The target is a bacterial DUF721 domain-containing protein, or possibly one domain of it.

Target sequence: MNWEPLEREQKQPKKLDALLDSLLHKLSGSSPQAITTIINKWDVIVGEKLSELTRPTHIKNKKLHIQANNAAIAQEIEWREAQILEATKSHLTHEQLYALKVTIKKI

Starting nanobody, numbered sequentially along the chain: QVQLVESGGGLVQPGGRLRLSCAASGFTFSEYNVQWYRQSPGTERELVAAITGSGRRTDYGDSVKGRFTISRDNAKTTVYLEMNSLKPEDTATYYCSAFALFSSYWGRGTQVTVSS

The two are predicted to dock like this:
Amino acid sequence: MNWEPLEREQKQPKKLDALLDSLLHKLSGSSPQAITTIINKWDVIVGEKLSELTRPTHIKNKKLHIQANNAAIAQEIEWREAQILEATKSHLTHEQLYALKVTIKKI
Amino acid sequence: QVQLVESGGGLVQPGGRLRLSCAASGFTFSEYNVQWYRQSPGTERELVAAITGSGRRTDYGDSVKGRFTISRDNAKTTVYLEMNSLKPEDTATYYCSAFALFSSYWGRGTQVTVSS
């Protein structure tokens, strides 16, 4: 069973969850466009090879959450935290990120 | 080992042009993404431009978009930053960084000064 639901189907209407995320943005001050921008630019931010072994997932409490395939990849992301934050900062208008949160999830 | 040497900096008037080079030594340069950063005294370092190892994808900081162009020549193991319509705010030390899966390198920087 696919743990990602139907979001992969680009032509489907917006889900109720997307509408709730937009409402929560207005209440919390976070922007759903920020994570989308980071996802779209991930290969230029971390490099082609590292982008295939990692996945940015969301922003919560001004931290960028990243899934890494294994511990070695997670460590590499953590070693590059300052560079990754600098690269994402240039693309965020009202969003400030102060740290990464890396978890290991084999995909 | 990869060594990175920036060149092409200098003094230029507002509205002028410069081309920076980041020359690398190594056989597998095409595996390295390259980013240009800049920093003025008393400010945080900022990303200026990025290019993937293949050269297929590029990106720019908002402050330079439309004025700067990044490109690479993998046969010459060099990345270029073409800077047009230069402003006094572009005055900074410019650094290139090259990185692959488990390696990263920084150059020493080249000074760009935009002043009338």

All structures and binding effects here are computed predictions, and none has been measured.

## Mutant 1: Thr52Phe

By the model's reckoning, Thr52Phe in the nanobody's CDR2 makes a stronger binder than the starting design. Threonine rests against target Val44 and Glu48, and the larger phenyl ring keeps both while reaching Asp43. Covering more of this helix, especially the nonpolar Val44, plausibly helps. Elsewhere, binder Ser103 gains a backbone hydrogen bond to target Arg80, while binder Asn33, Ser54 and Arg57 lose hydrogen bonds. This becomes the best design so far.

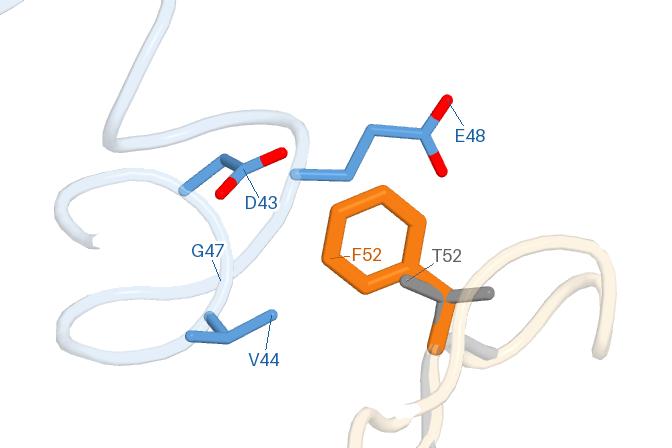
Thr52Phe beside target Asp43, Val44 and Glu48, with the old binder laid onto the new pose, the old side chain gray, the new one orange and target residues blue. These views use one predicted model apiece and draw its polar contacts as dashes; the description keeps to bonds found in a majority of the models.

## Mutant 2: Ser104His

Against the best design so far, Ser104His in CDR3 loses heavily on predicted affinity. Serine only grazes target Arg80 and Gln83, whereas histidine presses against Gln83. Meanwhile, binder Ser97 loses its hydrogen bond to that glutamine, and binder Tyr37 leaves target Glu86. The ring may be crowding a polar site that was already well served, so serine stays.

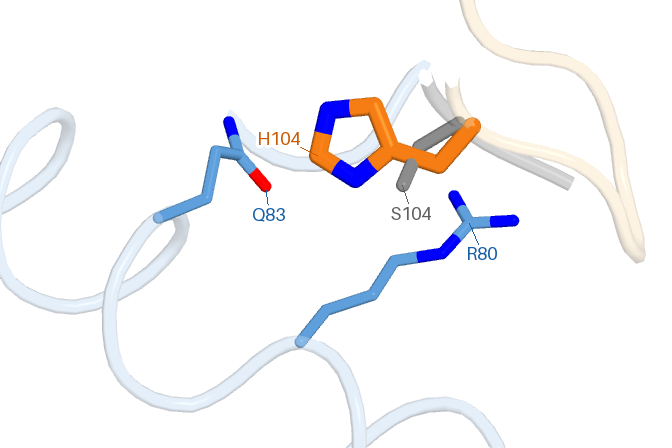
Ser104His with target Arg80 and Gln83.

## Mutant 3: Phe52Ser, Arg57Asp, Ser103Gly

Phe52Ser, Arg57Asp and Ser103Gly together are flagged for a large predicted loss of affinity. The model cannot place this binder reliably, so only the old contacts offer clues. Binder Arg57 forms a salt bridge with target Asp43, which aspartate would turn into a like-charge pairing. Serine at 52 gives up the ring over target Val44, and glycine may loosen the backbone that bonds to target Arg80. Any of these could contribute, and none is kept.

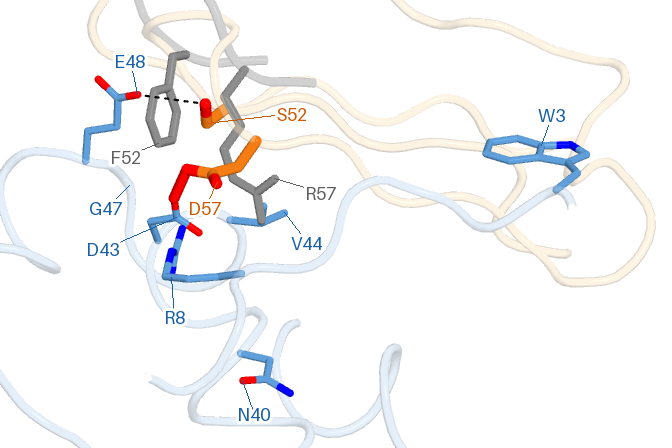
Arg57Asp and Phe52Ser with target Asn40, Asp43, Val44 and Glu48.

## Mutant 4: Arg56Lys, Leu101Tyr, Phe102His

The combination of Arg56Lys, Leu101Tyr and Phe102His appears highly detrimental to predicted binding, and no dependable complex emerges. Lysine retains the charge that binder Arg56 uses to pair with target Glu48. In CDR3, Leu101 lies against target Lys49, Leu50 and Leu53, and Phe102 against target Ala72, Ile73 and Glu76. More polar rings may suit this largely greasy patch poorly, though the effects cannot be separated. The set is dropped.

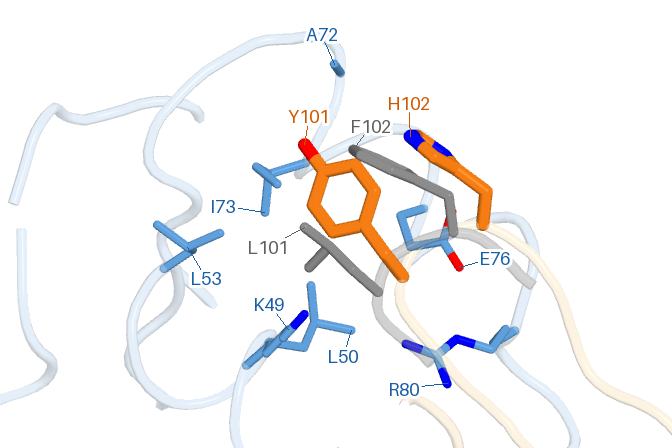
Leu101Tyr and Phe102His with target Lys49, Leu50, Leu53, Ala72, Ile73 and Glu76.

## Mutant 5: Phe52Ala

Phe52Ala is predicted to bind more weakly than the best design so far. Alanine still meets target Glu48 but no longer reaches Asp43 or Val44, and the binder's framework loses contacts with target Ala87 and Ser90. Binder Arg57 recovers its hydrogen bond to the target Asn40 backbone, evidently without making up the difference. Position 52 seems to need enough bulk to cover Val44, and phenylalanine stays.

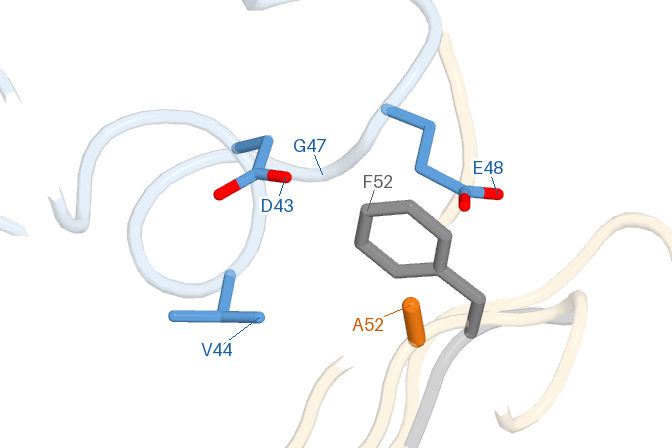
Phe52Ala with target Asp43, Val44 and Glu48.

## Mutant 6: Phe52Arg

Compared with the best design so far, Phe52Arg loses badly on computed affinity. With target Asp43 and Glu48 nearby, a positive charge looks attractive on paper, but the model finds no convincing way to dock it. The phenyl ring also covers target Val44, and a long, charged side chain is probably a poor substitute there. The replacement is discarded.

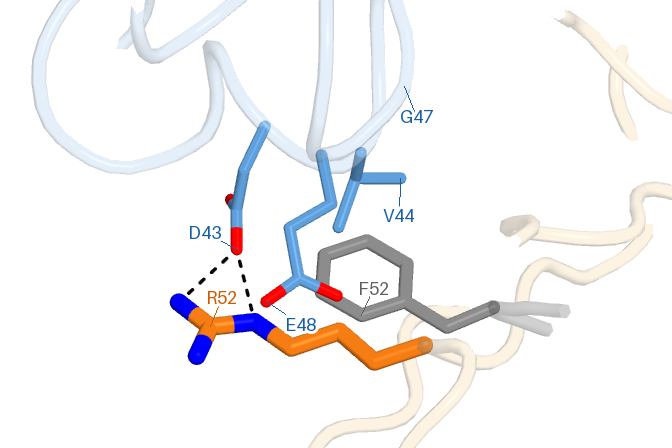
Phe52Arg with target Asp43, Val44 and Glu48.

## Mutant 7: Phe52Val, Ser54Asn, Ser104Asn

Phe52Val, Ser54Asn and Ser104Asn together are flagged for a predicted gain in affinity. Valine gives up target Asp43 but keeps Val44 and Glu48, and binder Asn54 only brushes Glu48, as serine did. Binder Asn104 makes a hydrogen bond to target Gln83, a natural pairing of two amides.

Binder Asn33 and Arg57 also regain their hydrogen bonds to the target backbone at Asp43 and Asn40, although the framework loses its contacts with target Ala87 and Ser90. A compact group at 52 may let CDR1 and CDR2 settle against the helix, but no single replacement can take the credit. All three are carried forward in the new best design so far.

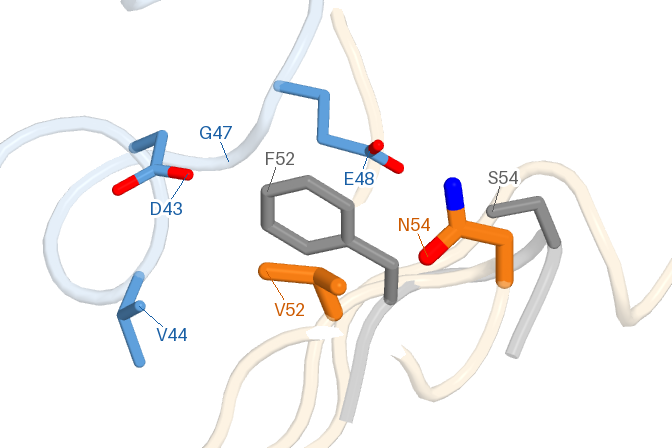
Phe52Val and Ser54Asn with target Asp43, Val44 and Glu48.

## Mutant 8: Arg56Ser, Arg57Gly, Leu101Phe

Arg56Ser, Arg57Gly and Leu101Phe, taken together, appear very damaging to predicted binding and leave the pose unresolved. Binder Arg56 has no stable target contact at this stage. Arg57, however, bonds to target Asn40, pairs with Asp43 and leans on Val44, and glycine has no side chain to offer. Phenylalanine may also fit less well than leucine beside target Leu50 and Leu53. The mutant is set aside.

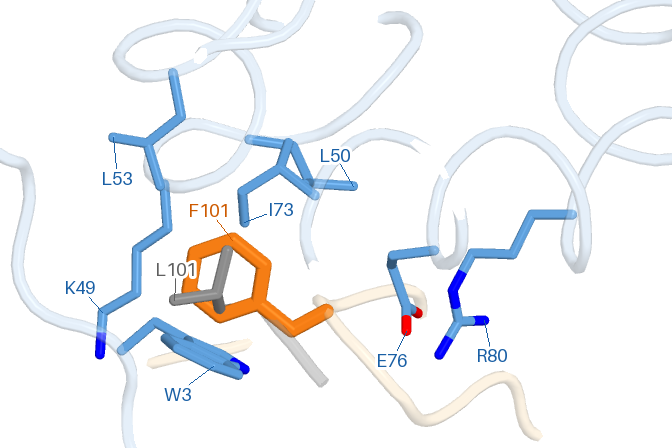
Leu101Phe with target Lys49, Leu50, Leu53 and Arg80.

## Mutant 9: Ser103Trp

In the model, Ser103Trp binds more weakly than the best design so far. Serine's backbone hydrogen-bonds to target Arg80, while tryptophan makes only glancing contact with it. The bulky indole may shift CDR3 without finding a surface of its own. Farther away, binder Asn33 loses its hydrogen bond to target Asp43, and binder Arg57 sits less closely against that residue. Serine is retained.

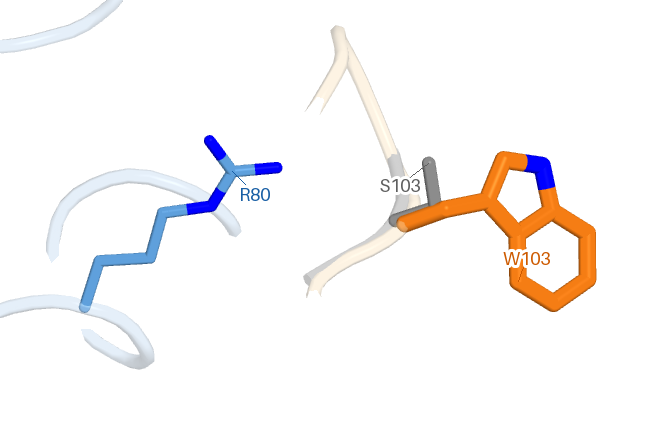
Ser103Trp with target Arg80.

## Mutant 10: Val52Pro, Leu101Ile, Phe102Tyr

With Val52Pro, Leu101Ile and Phe102Tyr, the nanobody loses to the best design so far on predicted affinity. Proline leaves target Val44 and scarcely reaches Glu48. Isoleucine keeps the backbone bond to target Arg80 but trades Leu53 for Ile73, while tyrosine loses Ile73 and keeps Glu76. Binder Asn33 and Ser103 also lose their hydrogen bonds. Even these conservative CDR3 replacements come with altered packing, though proline could equally explain the decline. None is adopted.

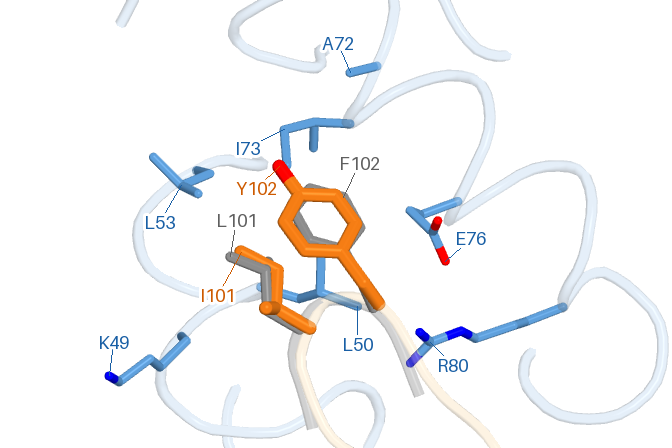
Leu101Ile and Phe102Tyr with target Leu50, Leu53, Ile73, Glu76 and Arg80.

## Mutant 11: Glu31Asp, Val52Phe, Gly53Arg

The flag on Glu31Asp, Val52Phe and Gly53Arg is a steep predicted drop in affinity, with no trustworthy pose. Binder Glu31 in CDR1 forms a salt bridge with target Lys49 that the shorter aspartate might struggle to keep. Binder Gly53 skims target Glu48 and may have no room for arginine. Phenylalanine at 52 helped in an earlier background, which casts more suspicion on the other replacements or the combination. The set is dropped.

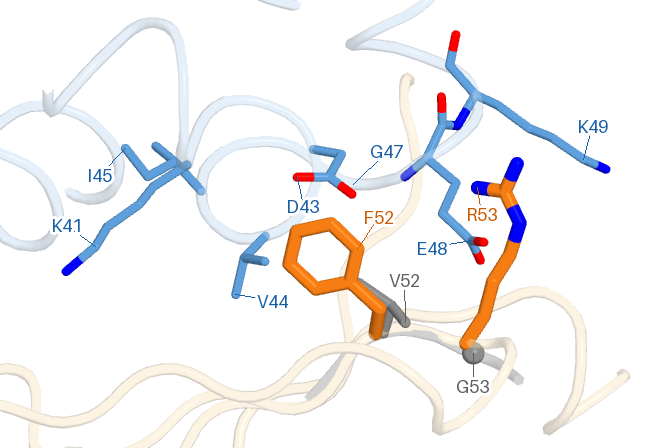
Val52Phe and Gly53Arg, laid onto the earlier design's pose, with target Asp43, Val44, Glu48 and Lys49.

## Mutant 12: Arg57Gly, Phe99Val, Asn104Val

Combining Arg57Gly, Phe99Val and Asn104Val appears to hurt predicted binding severely, and the binder's placement becomes uncertain. Each replacement removes something useful. Glycine cannot pair with target Asp43, valine at 99 has less surface than the ring lying across target Val46, Gly47 and Arg80, and valine at 104 has no amide for target Gln83. Their shares of the loss are unknown, and none is kept.

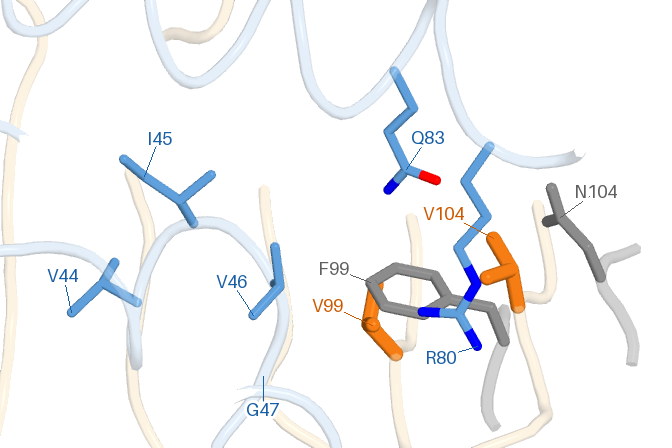
Phe99Val and Asn104Val with target Val46, Gly47, Arg80 and Gln83.

## Mutant 13: Val52Phe, Arg57Gln, Ser103Glu

By the model's estimate, Val52Phe, Arg57Gln and Ser103Glu make a much weaker binder than the best design so far. Glutamine can donate hydrogen bonds but lacks the charge for a salt bridge with target Asp43. Glutamate at 103 might seem to complement target Arg80, yet the existing bond there uses the binder's backbone. With no reliable complex to inspect, the cause stays open, and the mutant is discarded.

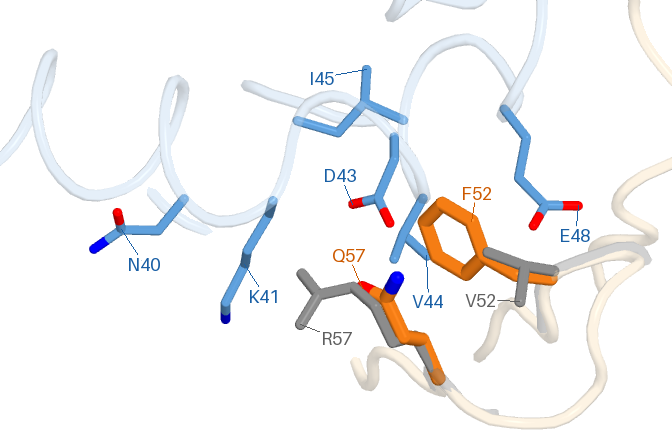
Arg57Gln and Val52Phe, laid onto the earlier design's pose, with target Asn40, Asp43, Val44 and Glu48.

## Mutant 14: Asn33Tyr, Arg57His, Ser103Trp

Asn33Tyr, Arg57His and Ser103Trp together fall far behind the best design so far on computed affinity, and give no credible pose. Binder Asn33 sits against target Gly47 and bonds to the Asp43 backbone, a close approach that tyrosine could obstruct. Histidine is shorter than arginine and mostly neutral, so it is a doubtful partner for target Asp43. Tryptophan at 103 was already unfavorable alone. All three are left behind.

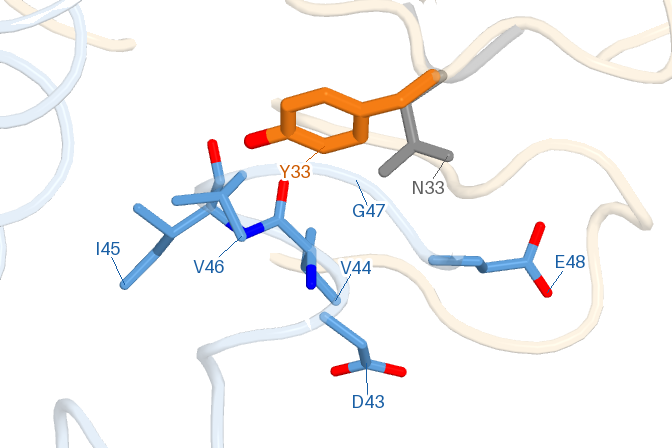
Asn33Tyr, laid onto the earlier design's pose, with target Asp43, Val44 and Gly47.

## Mutant 15: Val52Lys

Val52Lys is flagged for a large loss of predicted affinity. Valine's contacts with target Val44 and Glu48 give way to a complex the model cannot settle on. This echoes arginine at the same position and suggests that covering Val44 with an uncharged group matters more than complementing the nearby acids. Valine stays.

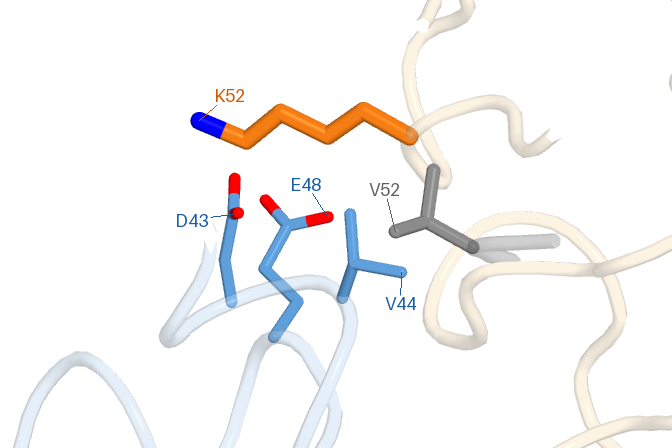
Val52Lys with target Asp43, Val44 and Glu48.

## Mutant 16: Asn33His, Gly53Ser, Leu101Glu

The set Asn33His, Gly53Ser and Leu101Glu appears strongly detrimental to modelled binding, with no well-defined pose. Glutamate would put a charge against target Leu50 and Leu53, a cost that nearby Lys49 may not repay. Histidine could disturb the bond from binder position 33 to the target Asp43 backbone, and serine adds bulk near target Glu48. These explanations remain tentative, and the set is not carried forward.

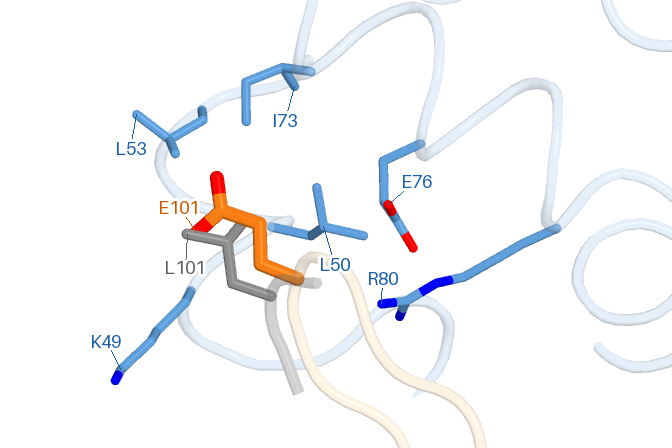
Leu101Glu, laid onto the earlier design's pose, with target Lys49, Leu50 and Leu53.

## Mutant 17: Val52Tyr, Asp59Ser, Phe99Trp

Val52Tyr, Asp59Ser and Phe99Trp yield, by the model's account, a far weaker binder than the best design so far. No firm binding mode is found. Binder Asp59 forms a salt bridge with target Lys41 and a hydrogen bond with His91, and serine removes that charge. The larger rings at 52 and 99 might also crowd the target around Val44 and Gly47. The effects are confounded, and nothing is retained.

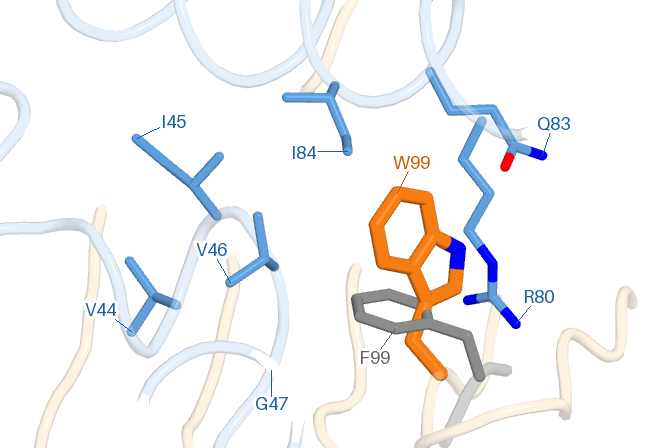
Phe99Trp with target Val46, Gly47 and Arg80.

## Mutant 18: Arg57Leu, Ala100Phe, Leu101Val

Set against the best design so far, Arg57Leu with Ala100Phe and Leu101Val loses by a wide margin on predicted affinity. The docking is too uncertain to read. Leucine at 57 cannot pair with target Asp43, and valine at 101 may fall short of target Leu53. Binder residues 100 and 101 both hydrogen-bond to target Arg80 through their backbone, an arrangement that a new ring could distort. The mutant is dropped.

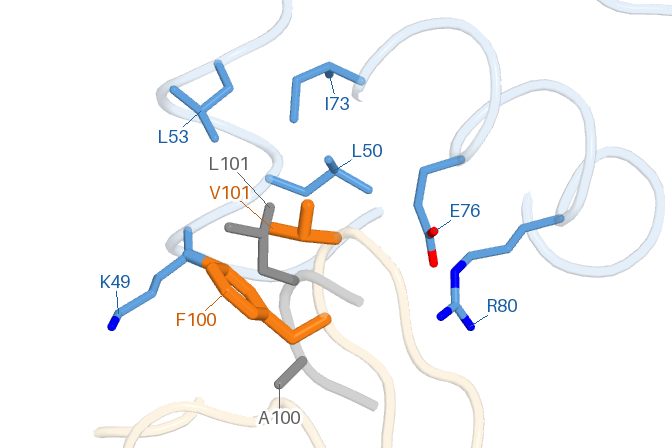
Leu101Val and Ala100Phe with target Leu50, Leu53 and Arg80.

## Mutant 19: Arg57Pro

Arg57Pro is flagged for a major predicted loss of affinity. Proline still touches target Val44, but the salt bridge to Asp43 and the hydrogen bond to the Asn40 backbone are gone, as is binder Asn33's bond to Asp43. New contacts from binder Leu47 and Asp59 to target Ser90 and His91 do not compensate. This isolated replacement supports arginine as an anchor, in line with every combination that removed it, although proline may also strain the backbone. Arginine stays.

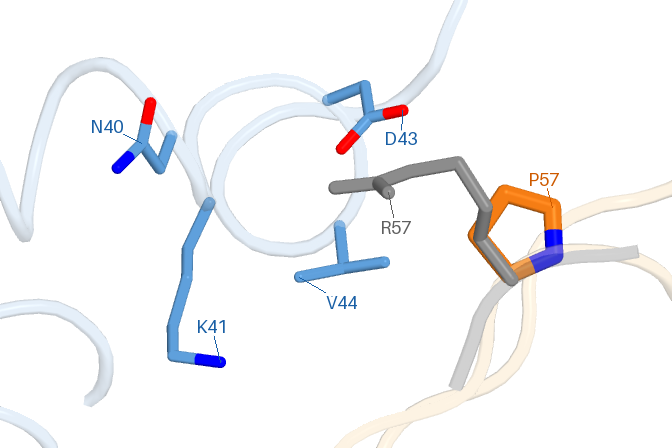
Arg57Pro with target Asn40, Asp43 and Val44.

## What the predictions favor

The best design overall is mutant 7, which differs from the start by Thr52Val, Ser54Asn and Ser104Asn. It is predicted to bind better than the starting nanobody, with moderate confidence in the modelled interface.

Final sequence: QVQLVESGGGLVQPGGRLRLSCAASGFTFSEYNVQWYRQSPGTERELVAAIVGNGRRTDYGDSVKGRFTISRDNAKTTVYLEMNSLKPEDTATYYCSAFALFSNYWGRGTQVTVSS

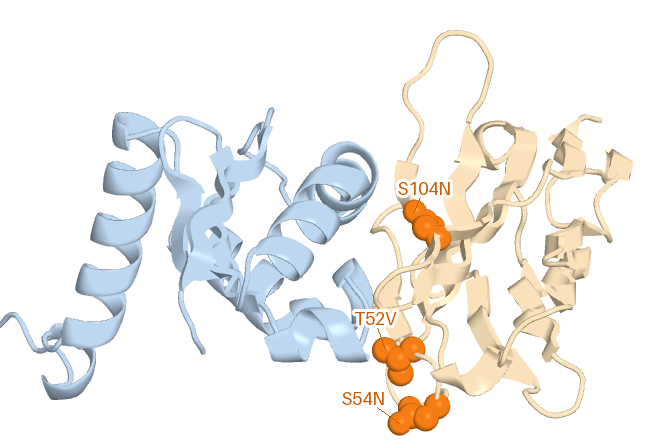
The final complex, with the target pale blue, the binder pale orange and side chains that differ from the start as orange spheres.

Along the target helix around Asp43, the predictions favor arginine at binder position 57 and an uncharged, nonpolar side chain at 52, such as valine or phenylalanine, to cover target Val44. Alanine seems too small there, and lysine and arginine fare much worse despite the acidic surroundings. Binder Asn33 and Gln35 supply hydrogen bonds to the target backbone.

In CDR3, the favored designs keep Phe99, Leu101 and Phe102 against the surface formed by target Val46, Leu50, Leu53 and Ile73, though these positions were only changed in combinations. Target Arg80 is held by the binder's backbone at 100, 101 and 103, and target Gln83 by small polar groups, including binder Ser97 and Asn104. Avoid tryptophan at 103 and histidine at 104.

The modelled interface also pairs binder Glu31, Glu44, Arg45 and Asp59 with target Lys49, Lys89, Glu86 and Lys41, respectively. None of these pairs was tested alone, so preserving them is the cautious choice.